A helical minibinder against an archaeal DUF424 protein

The surface that the binder covers on this archaeal DUF424 domain-containing protein is built mostly from strands, with loops and a short stretch of helix at its edges. Isoleucines, phenylalanines and a methionine make much of it hydrophobic, with polar and charged side chains scattered among them. The starting design, an 88-residue minibinder, laid its second and third helices across this face. Nothing was assayed: every structure and every effect on binding described here was predicted by a model.

Target sequence: MYLKIHKKQGEAVVAACDRELLGKTLSEGEMEFEVLEKFYGGDLADISRLPAVICEATIANLIGNKVVEKAVEGGFVEKDKIIEIAGVKHAQVIVI

Starting binder sequence: QKIKILEERKLKKRKKRKLKKLLKKLKKLLKKLKLYLRLKSKDRVIVLREIKQIVREILEEPEPSKEMRKRIQIMWIILQKKFAEENQ

Predicted complex (target, then binder):
Amino acid sequence: MYLKIHKKQGEAVVAACDRELLGKTLSEGEMEFEVLEKFYGGDLADISRLPAVICEATIANLIGNKVVEKAVEGGFVEKDKIIEIAGVKHAQVIVI
Amino acid sequence: QKIKILEERKLKKRKKRKLKKLLKKLKKLLKKLKLYLRLKSKDRVIVLREIKQIVREILEEPEPSKEMRKRIQIMWIILQKKFAEENQ
């Protein structure tokens, strides 16, 4: 997975995506979503790191079937809260 | 028979109340979004945290349609990107 952590003013924003998705634009109807390298394009990391990274996050953006399924396995994301855009799973972890 | 009708009326009232609460949250979200987009610096984190709370509340409820959830989540990611890329 690609993984980038944006730490700013007490927020830790994690952007993680499946390897194959970086730099792609996902299109569904009138909706377009770009997997921007500036936001997601950090380290190429083993997916086993994802639980520890989510535990440190205040906001986590998870894009891709592998990344989202790993987060579900770890108990961070509920299956009924996952959305799909162009057949690709997306999930949010939000810590108040 | 009368018991079933009463229970159905109670369910309809609960659904209407939940929908009204959702509409209020969406209106509040739009107000905060407009404010966030006008801000440039230190005040954005306060508004971002308010938006974060509203987004979490909306996404935890069953009332939003799949399409509405997608639109809110995309908007939320755009705000996070703007927050992460801004100078202090």
């Amino acid at each position: 997975m690609y993984l980038k952590i944006h730490k700013k003013q007490g927020e830790a924003v994690v952007a993680a995506c499946d390897r194959e998705l970086l730099g792609k634009t996902l299109s569904e109807g009138e909706m377009e979503f770009e997997v921007l390298e500036k936001f997601y394009g950090g380290d190429l990391a083993d997916i086993s790191r994802l639980p520890a990274v989510i535990c440190e996050a205040t906001i986590a953006n998870l894009i891709g079937n592998k990344v989202v399924e790993k987060a579900v396995e770890g108990g961070f994301v509920e299956k009924d809260k996952i959305i799909e855009i162009a057949g690709v799973k997306h999930a949010q972890v939000i810590v108040i | 028979q009368k018991i079933k009708i009463l229970e159905e009326r109670k369910l309809k009232k609960r659904k209407k109340r939940k929908l009204k609460k959702l509409l209020k949250k969406l209106k509040k979200l739009l107000k905060k979004l407009k404010l966030y987009l006008r801000l440039k610096s230190k005040d954005r984190v306060i508004v971002l945290r308010e938006i974060k709370q509203i987004v979490r509340e909306i996404l935890e409820e069953p009332e939003p349609s799949k399409e509405m959830r997608k639109r809110i989540q995309i908007m939320w990611i755009i705000l996070q990107k703007k927050f992460a890329e801004e100078n202090q």

Each variant was made from the current lead, initially the starting design, and compared with it.

E86R was predicted to be highly unfavorable for binding. The binder's E86, in the loop after helix 3, had made a backbone hydrogen bond to the target's K8, and with arginine the model could not place the binder reliably. Arginine has the same backbone to offer, so the likelier problem was a positive charge next to a lysine.

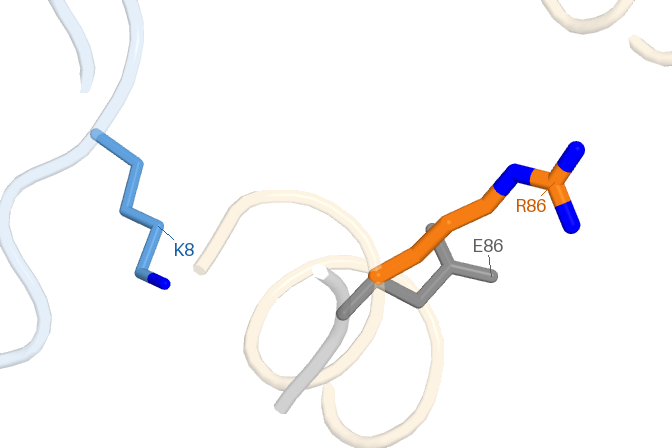
E86R beside the target's K8, with the old side chain in gray, the new one in orange and target residues in blue. The close-ups each come from a single predicted structure, whose polar contacts are dashed; the description keeps to bonds found in a majority of the models.

With F83A and Q88S, predicted binding went down sharply. The binder's F83, late in helix 3, had rested against the target's K8 and E11 and hydrogen-bonded to K8 through its backbone, while Q88 in the tail had no steady contact. No dependable complex emerged. Losing the ring seemed the more plausible cause, though the edits were not separated.

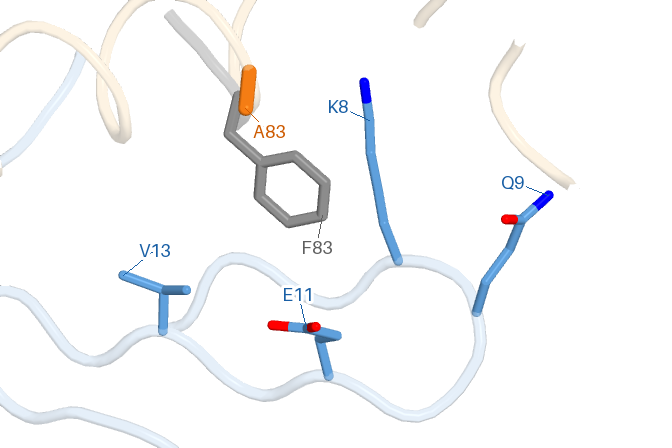
F83A with the target's K8, Q9, E11 and V13.

The complex with the K52Y and K81D variant was modelled as far less tight than with the current lead. The binder's K52, on helix 2, had formed a salt bridge with the target's E11, lain along I59, I94 and I96, and hydrogen-bonded to the backbone of V95. Its K81, on helix 3, had leaned on the target's L36 and F39. The binder's position became uncertain, perhaps because tyrosine cannot form that salt bridge, or because aspartate suits a hydrophobic patch poorly.

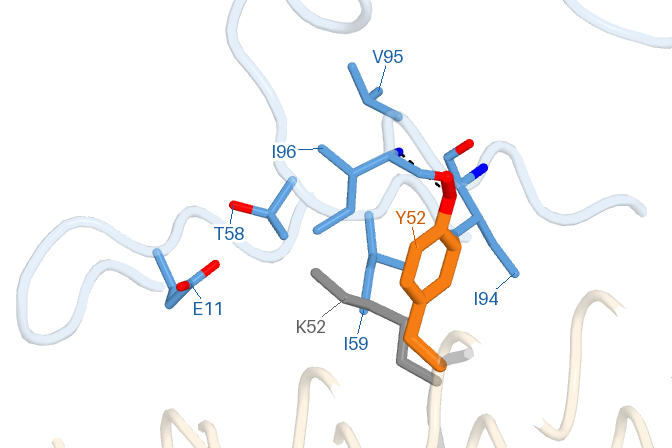
K52Y among the target's E11, I59, I94, V95 and I96.

In the K52D and E86Q variant, the computed interaction was greatly weakened. Again the model settled on no clear arrangement. Aspartate would bring a short, negative side chain toward the target's E11, and glutamine would remove the negative charge near the target's K8. Either could have contributed.

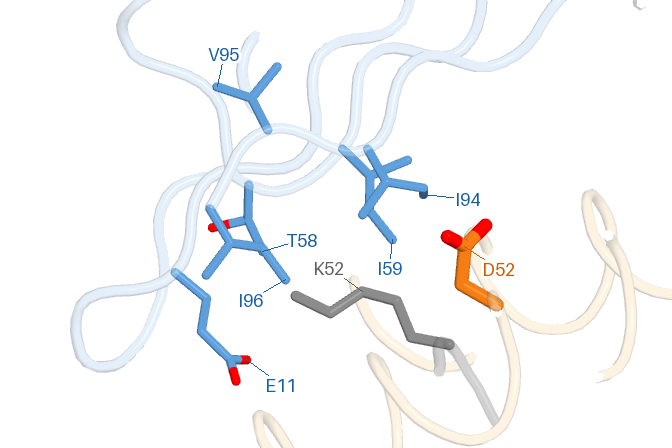
K52D with the target's E11, I59, I94, V95 and I96.

The R49P and Q73M variant was expected to bind much more weakly than the current lead. The binder's R49 had paired with the target's E11 and hydrogen-bonded to the backbone of Q9, while its Q73 had touched the target's I83, H90 and Q92. No trustworthy docking remained. Proline removes the charge and tends to break a helix, making it the natural suspect, but methionine was not tested alone.

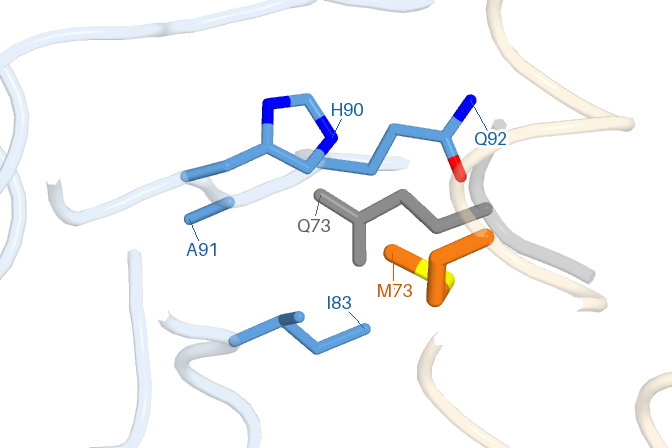
Q73M near the target's I83, H90, A91 and Q92.

The binder with L48F and K81Q was predicted to outbind the current lead. L48, on helix 2, had made no steady contact, whereas phenylalanine reached the target's E11 and I59. Glutamine kept the old lysine's contacts with the target's L36 and F39. The ring may have filled spare room, and a neutral side chain may have sat more comfortably on that hydrophobic patch. Both edits were carried forward.

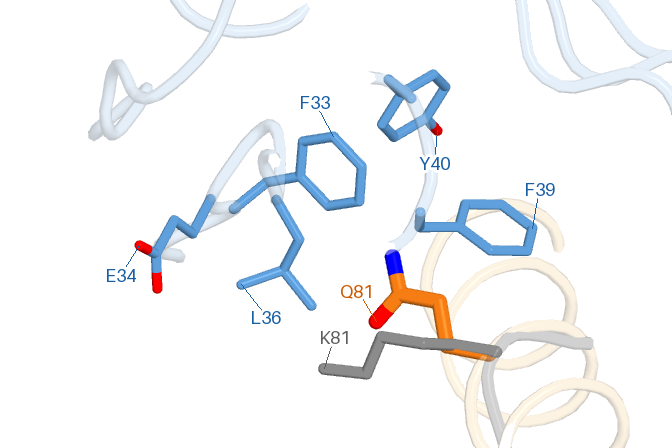
K81Q beside the target's F33, L36, F39 and Y40.

K52S was computed to be unfavorable for binding. Serine only grazed the target's I59 and I94, and the salt bridge to E11, the hydrogen bond to V95 and the contact with I96 disappeared. New contacts from the binder's F48 to the target's V13, and from its V55 to I94, did not compensate. This single edit suggested why lysine fits here: its long hydrocarbon stem covers isoleucines while its charged tip reaches polar partners.

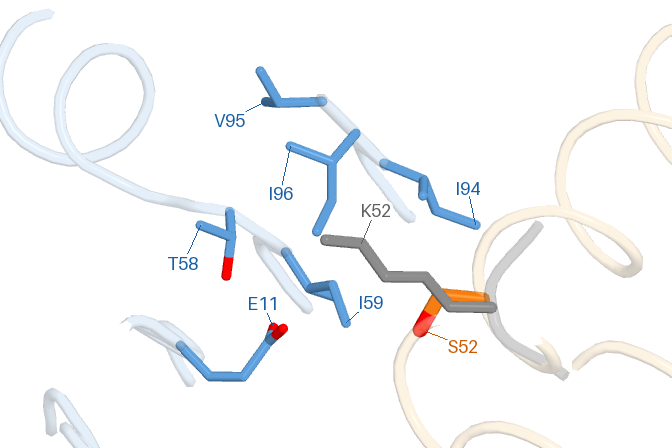
K52S among the target's E11, I59, I94, V95 and I96.

For Q53N with R69Q, modelled binding went down. On helix 2, asparagine still touched the target's I96. On helix 3, R69 had only brushed the target's K81 and I83, and glutamine still brushed I83. The binder's K52 lost its contact with I96, while its L59 and E60 gained contacts with the target's Q92 and K81, respectively. These small shifts did not clearly explain the decline.

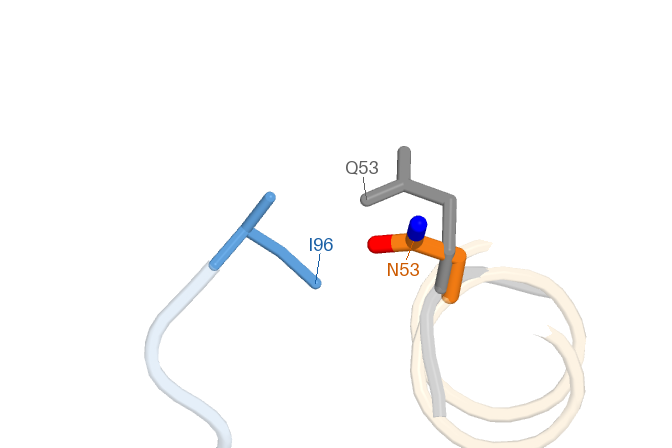
Q53N next to the target's I96.

The variant carrying Q73Y and I74V was predicted to form a complex about as tight as the current lead's. Both sites lie on helix 3. Tyrosine kept glutamine's contacts with the target's I83 and Q92 and added H90 and A91, while valine stayed on the target's M31 but traded I85 for F33. The extra contacts brought no net gain, and neither edit was kept.

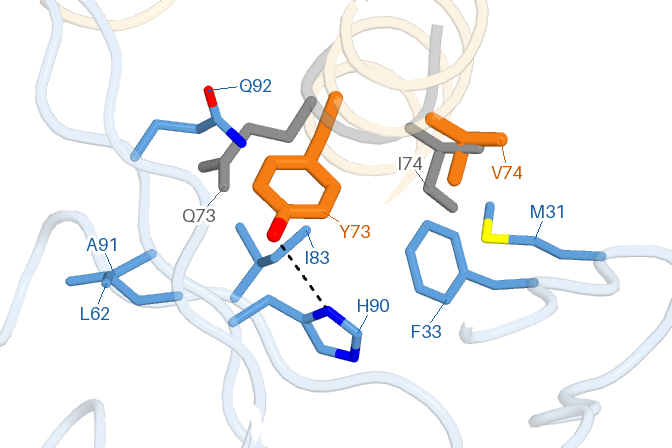
Q73Y and I74V with the target's M31, F33, I83, H90, A91 and Q92.

In the A84V variant, the modelled interaction was strengthened. Alanine, near the end of helix 3, had touched the target's H6 and F39. Valine kept both and also reached V13, probably filling a small hydrophobic gap. Although the binder's I77 lost contact with the target's N61, this variant became the current lead, and the gain could be credited to A84V alone.

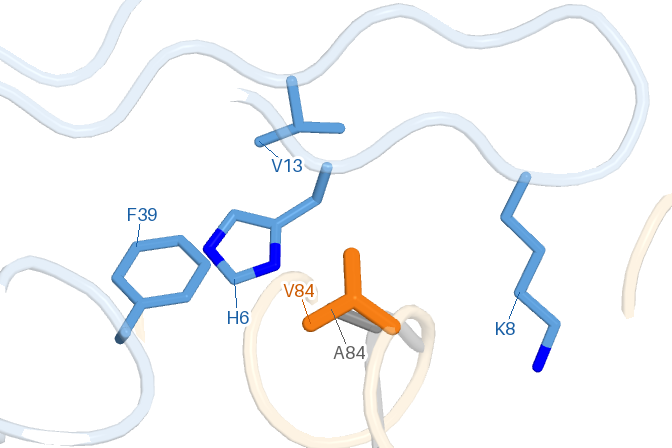
A84V among the target's H6, K8, V13 and F39.

The F48A and F83Q variant was expected to show far weaker binding than the current lead. The binder's F48 had covered the target's E11 and I59, and its F83 had covered K8 and E11. Without these rings the model found no convincing way to seat the binder. Their broad, flat faces presumably mattered around E11, though the share of each remained unknown.

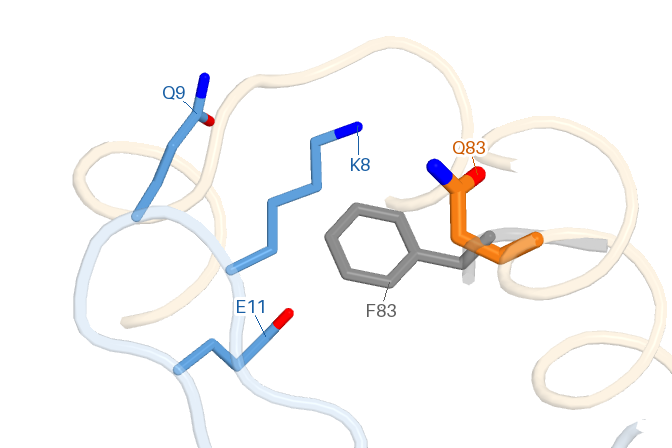
F83Q beside the target's K8, Q9 and E11.

The binder with V45L and R56Y outperformed the current lead in the prediction. Both are on helix 2, and neither changed partners: leucine met the target's Q9 as valine had, and tyrosine lay on I94 and I96 as arginine had. A ring may cover those isoleucines better, but the contacts did not reveal the source of the gain. Both edits were carried forward.

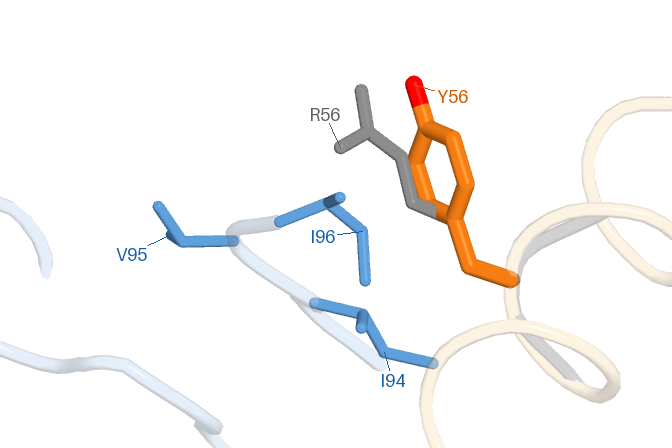
R56Y against the target's I94, V95 and I96.

L6K was predicted to be roughly neutral for binding. Neither leucine nor lysine at this helix 1 position made steady contact with the target. Far away, the binder's E86 lost its backbone hydrogen bond to the target's K8 while its N87 came to touch K8, with little net effect. The edit was not kept.

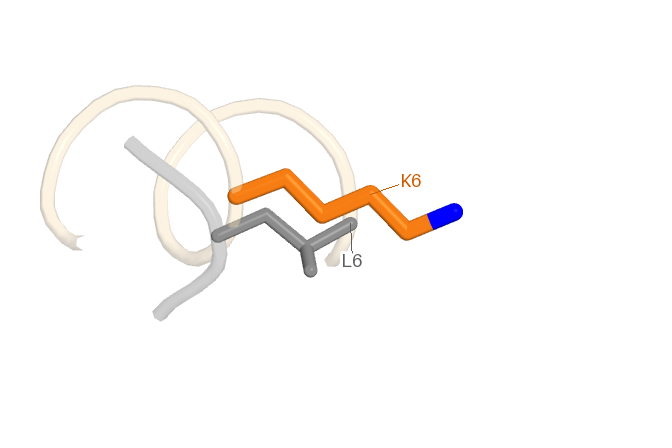
L6K, with the old binder laid onto the new pose and no target residue close enough to be drawn.

With K52N and K70Y, computed binding fell steeply. Of lysine's partners, asparagine retained only the target's I94. On helix 3, tyrosine kept K70's contacts with the target's M31, I83 and I85 but lost the salt bridge to E28 and the hydrogen bond to the backbone of E84. The binder's W76 also lost its contact with the target's I59 and its hydrogen bond to Q92. Hydrophobic contact apparently could not replace the charged tips, although the effect of K70Y itself was not isolated.

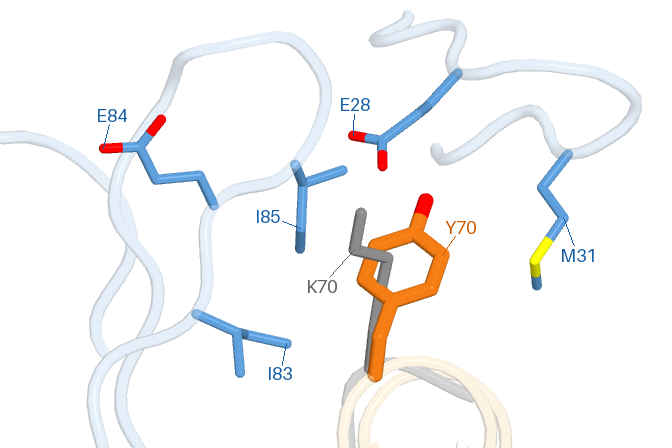
K70Y with the target's E28, M31, I83, E84 and I85.

The complex with the Q53L and I74V variant was modelled as about as tight as with the current lead. Leucine touched the target's I96 just as glutamine had, and valine again swapped the target's I85 for F33 while keeping M31. Both positions seemed to tolerate these aliphatic side chains, but the current lead stayed.

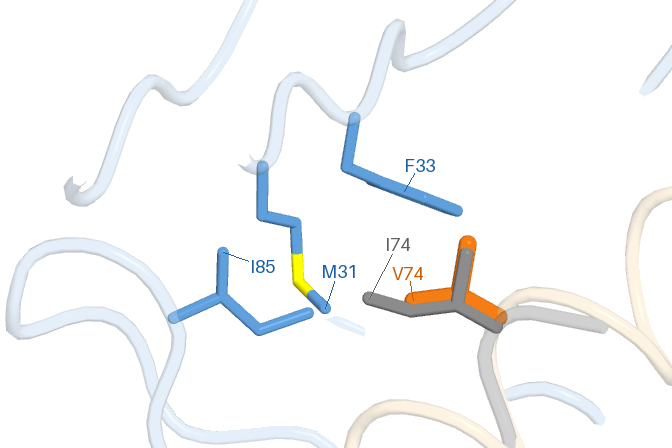
I74V near the target's M31, F33 and I85.

In the Y56I and I77Q variant, the predicted interaction was severely weakened. Isoleucine still met the target's I94 and I96, and glutamine on helix 3 still met F33 and added N61. However, the binder's K52 and Q53 both slipped off I96, and its K70 left the target's I85. Putting a polar amide against F33 may have been costly, but the contacts only partly accounted for so large a drop.

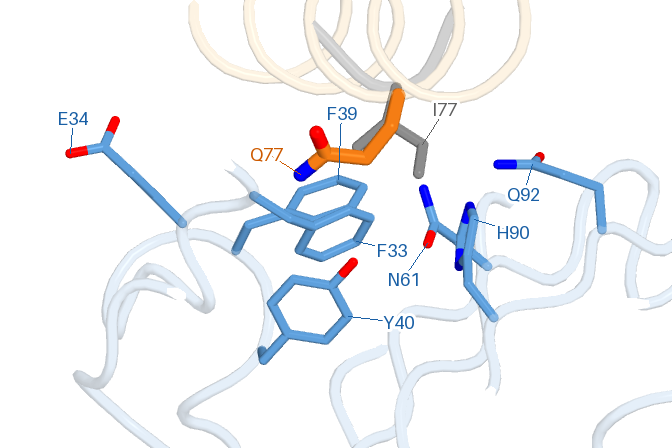
I77Q among the target's F33, F39, Y40, N61, H90 and Q92.

The K52R and Q81M variant was expected to bind more weakly than the current lead. Arginine preserved the salt bridge to the target's E11 and the contacts with I59 and I94, but lost I96 and the hydrogen bond to V95. Methionine kept glutamine's contacts with L36 and F39. Meanwhile the binder's W76 came away from the target's Q92 and I94. If position 52 was responsible, lysine's slender shape mattered as well as its charge.

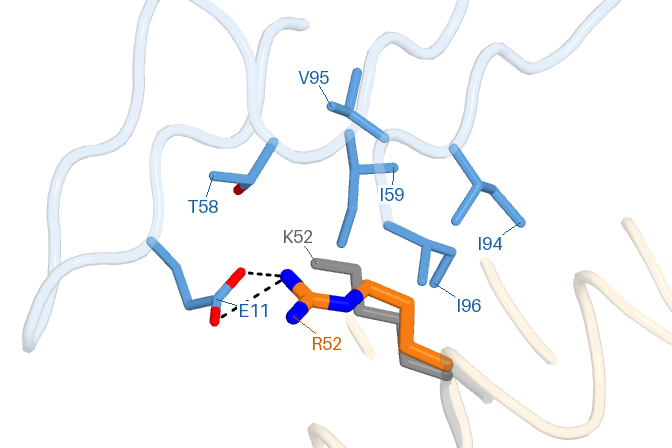
K52R with the target's E11, I59, I94, V95 and I96.

The binder with Y56E and E86Y was predicted to underperform the current lead. Glutamate at 56 still touched the target's I94 and I96, though a charged group is an awkward neighbor for isoleucines. E86 had by now been making both a salt bridge and a backbone hydrogen bond with the target's K8, and tyrosine made no steady contact. Either change could have caused the decline.

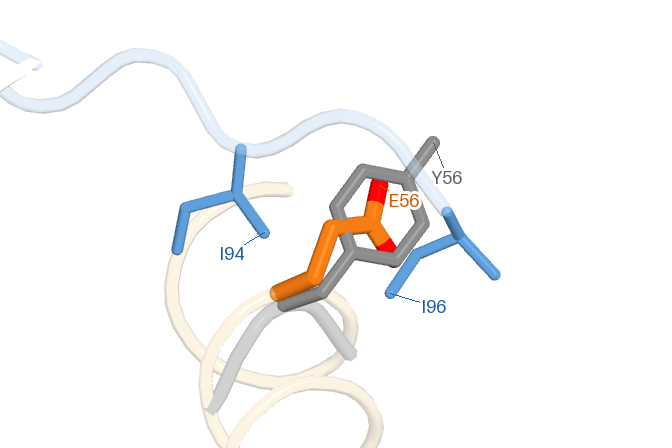
Y56E beside the target's I94 and I96.

Y56N with Q81L was computed to be about neutral for binding. Asparagine kept the contacts with the target's I94 and I96, while leucine stayed on F39 and exchanged L36 for K38. The binder's E85 gained a contact with K38, and its W76 lost hold of the target's Q92. Position 56 therefore did not seem to require a ring, at least in this pairing. Neither edit was kept.

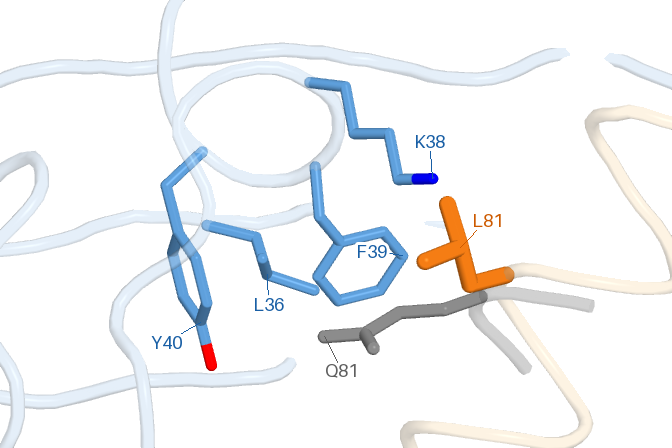
Q81L near the target's L36, K38, F39 and Y40.

The best design overall carried V45L, L48F, R56Y, K81Q and A84V. It was predicted to bind far better than the starting design, with a confidently modelled interface.

Final binder sequence: QKIKILEERKLKKRKKRKLKKLLKKLKKLLKKLKLYLRLKSKDRLIVFREIKQIVYEILEEPEPSKEMRKRIQIMWIILQQKFVEENQ

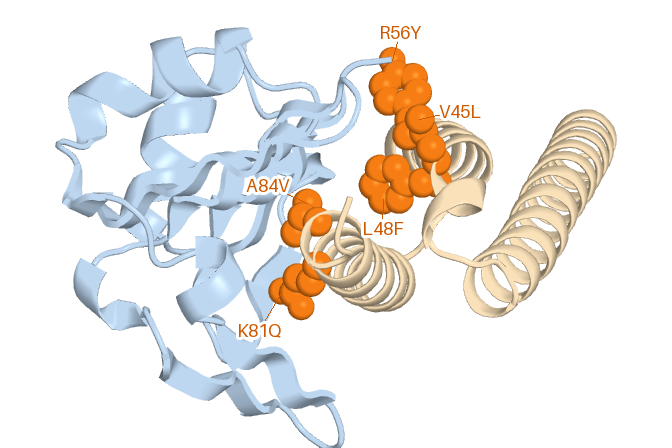
The whole final complex, with the target in pale blue, the binder in pale orange and the side chains that differ from the start as orange spheres.

The predictions favor a binder that covers this target's hydrophobic face while pairing with the charges around it. On helix 2, the clearest preference is lysine at 52, spanning the target's E11, isoleucines and V95 backbone; every variant that replaced it fared worse. The favored design flanks it with phenylalanine at 48 and arginine at 49, both meeting E11, and has tyrosine at 56, where asparagine also appears tolerable. On helix 3, valine is preferred to alanine at 84, against the target's H6, V13 and F39.

Paired edits support, less directly, keeping the binder's K70 opposite the target's E28, a hydrophobic side chain at 77 against F33, and an aromatic ring at 83 beside K8 and E11. The binder's W76, never edited, covers the target's I59, Q92 and I94, and uncharged glutamine or leucine appears acceptable at binder position 81. Glutamate is favored at 86, facing the target's K8. The predictions argue against a positive charge there, against shortening the side chain at 52 and, more tentatively, against removing the rings at 48 and 83 or putting proline into helix 2.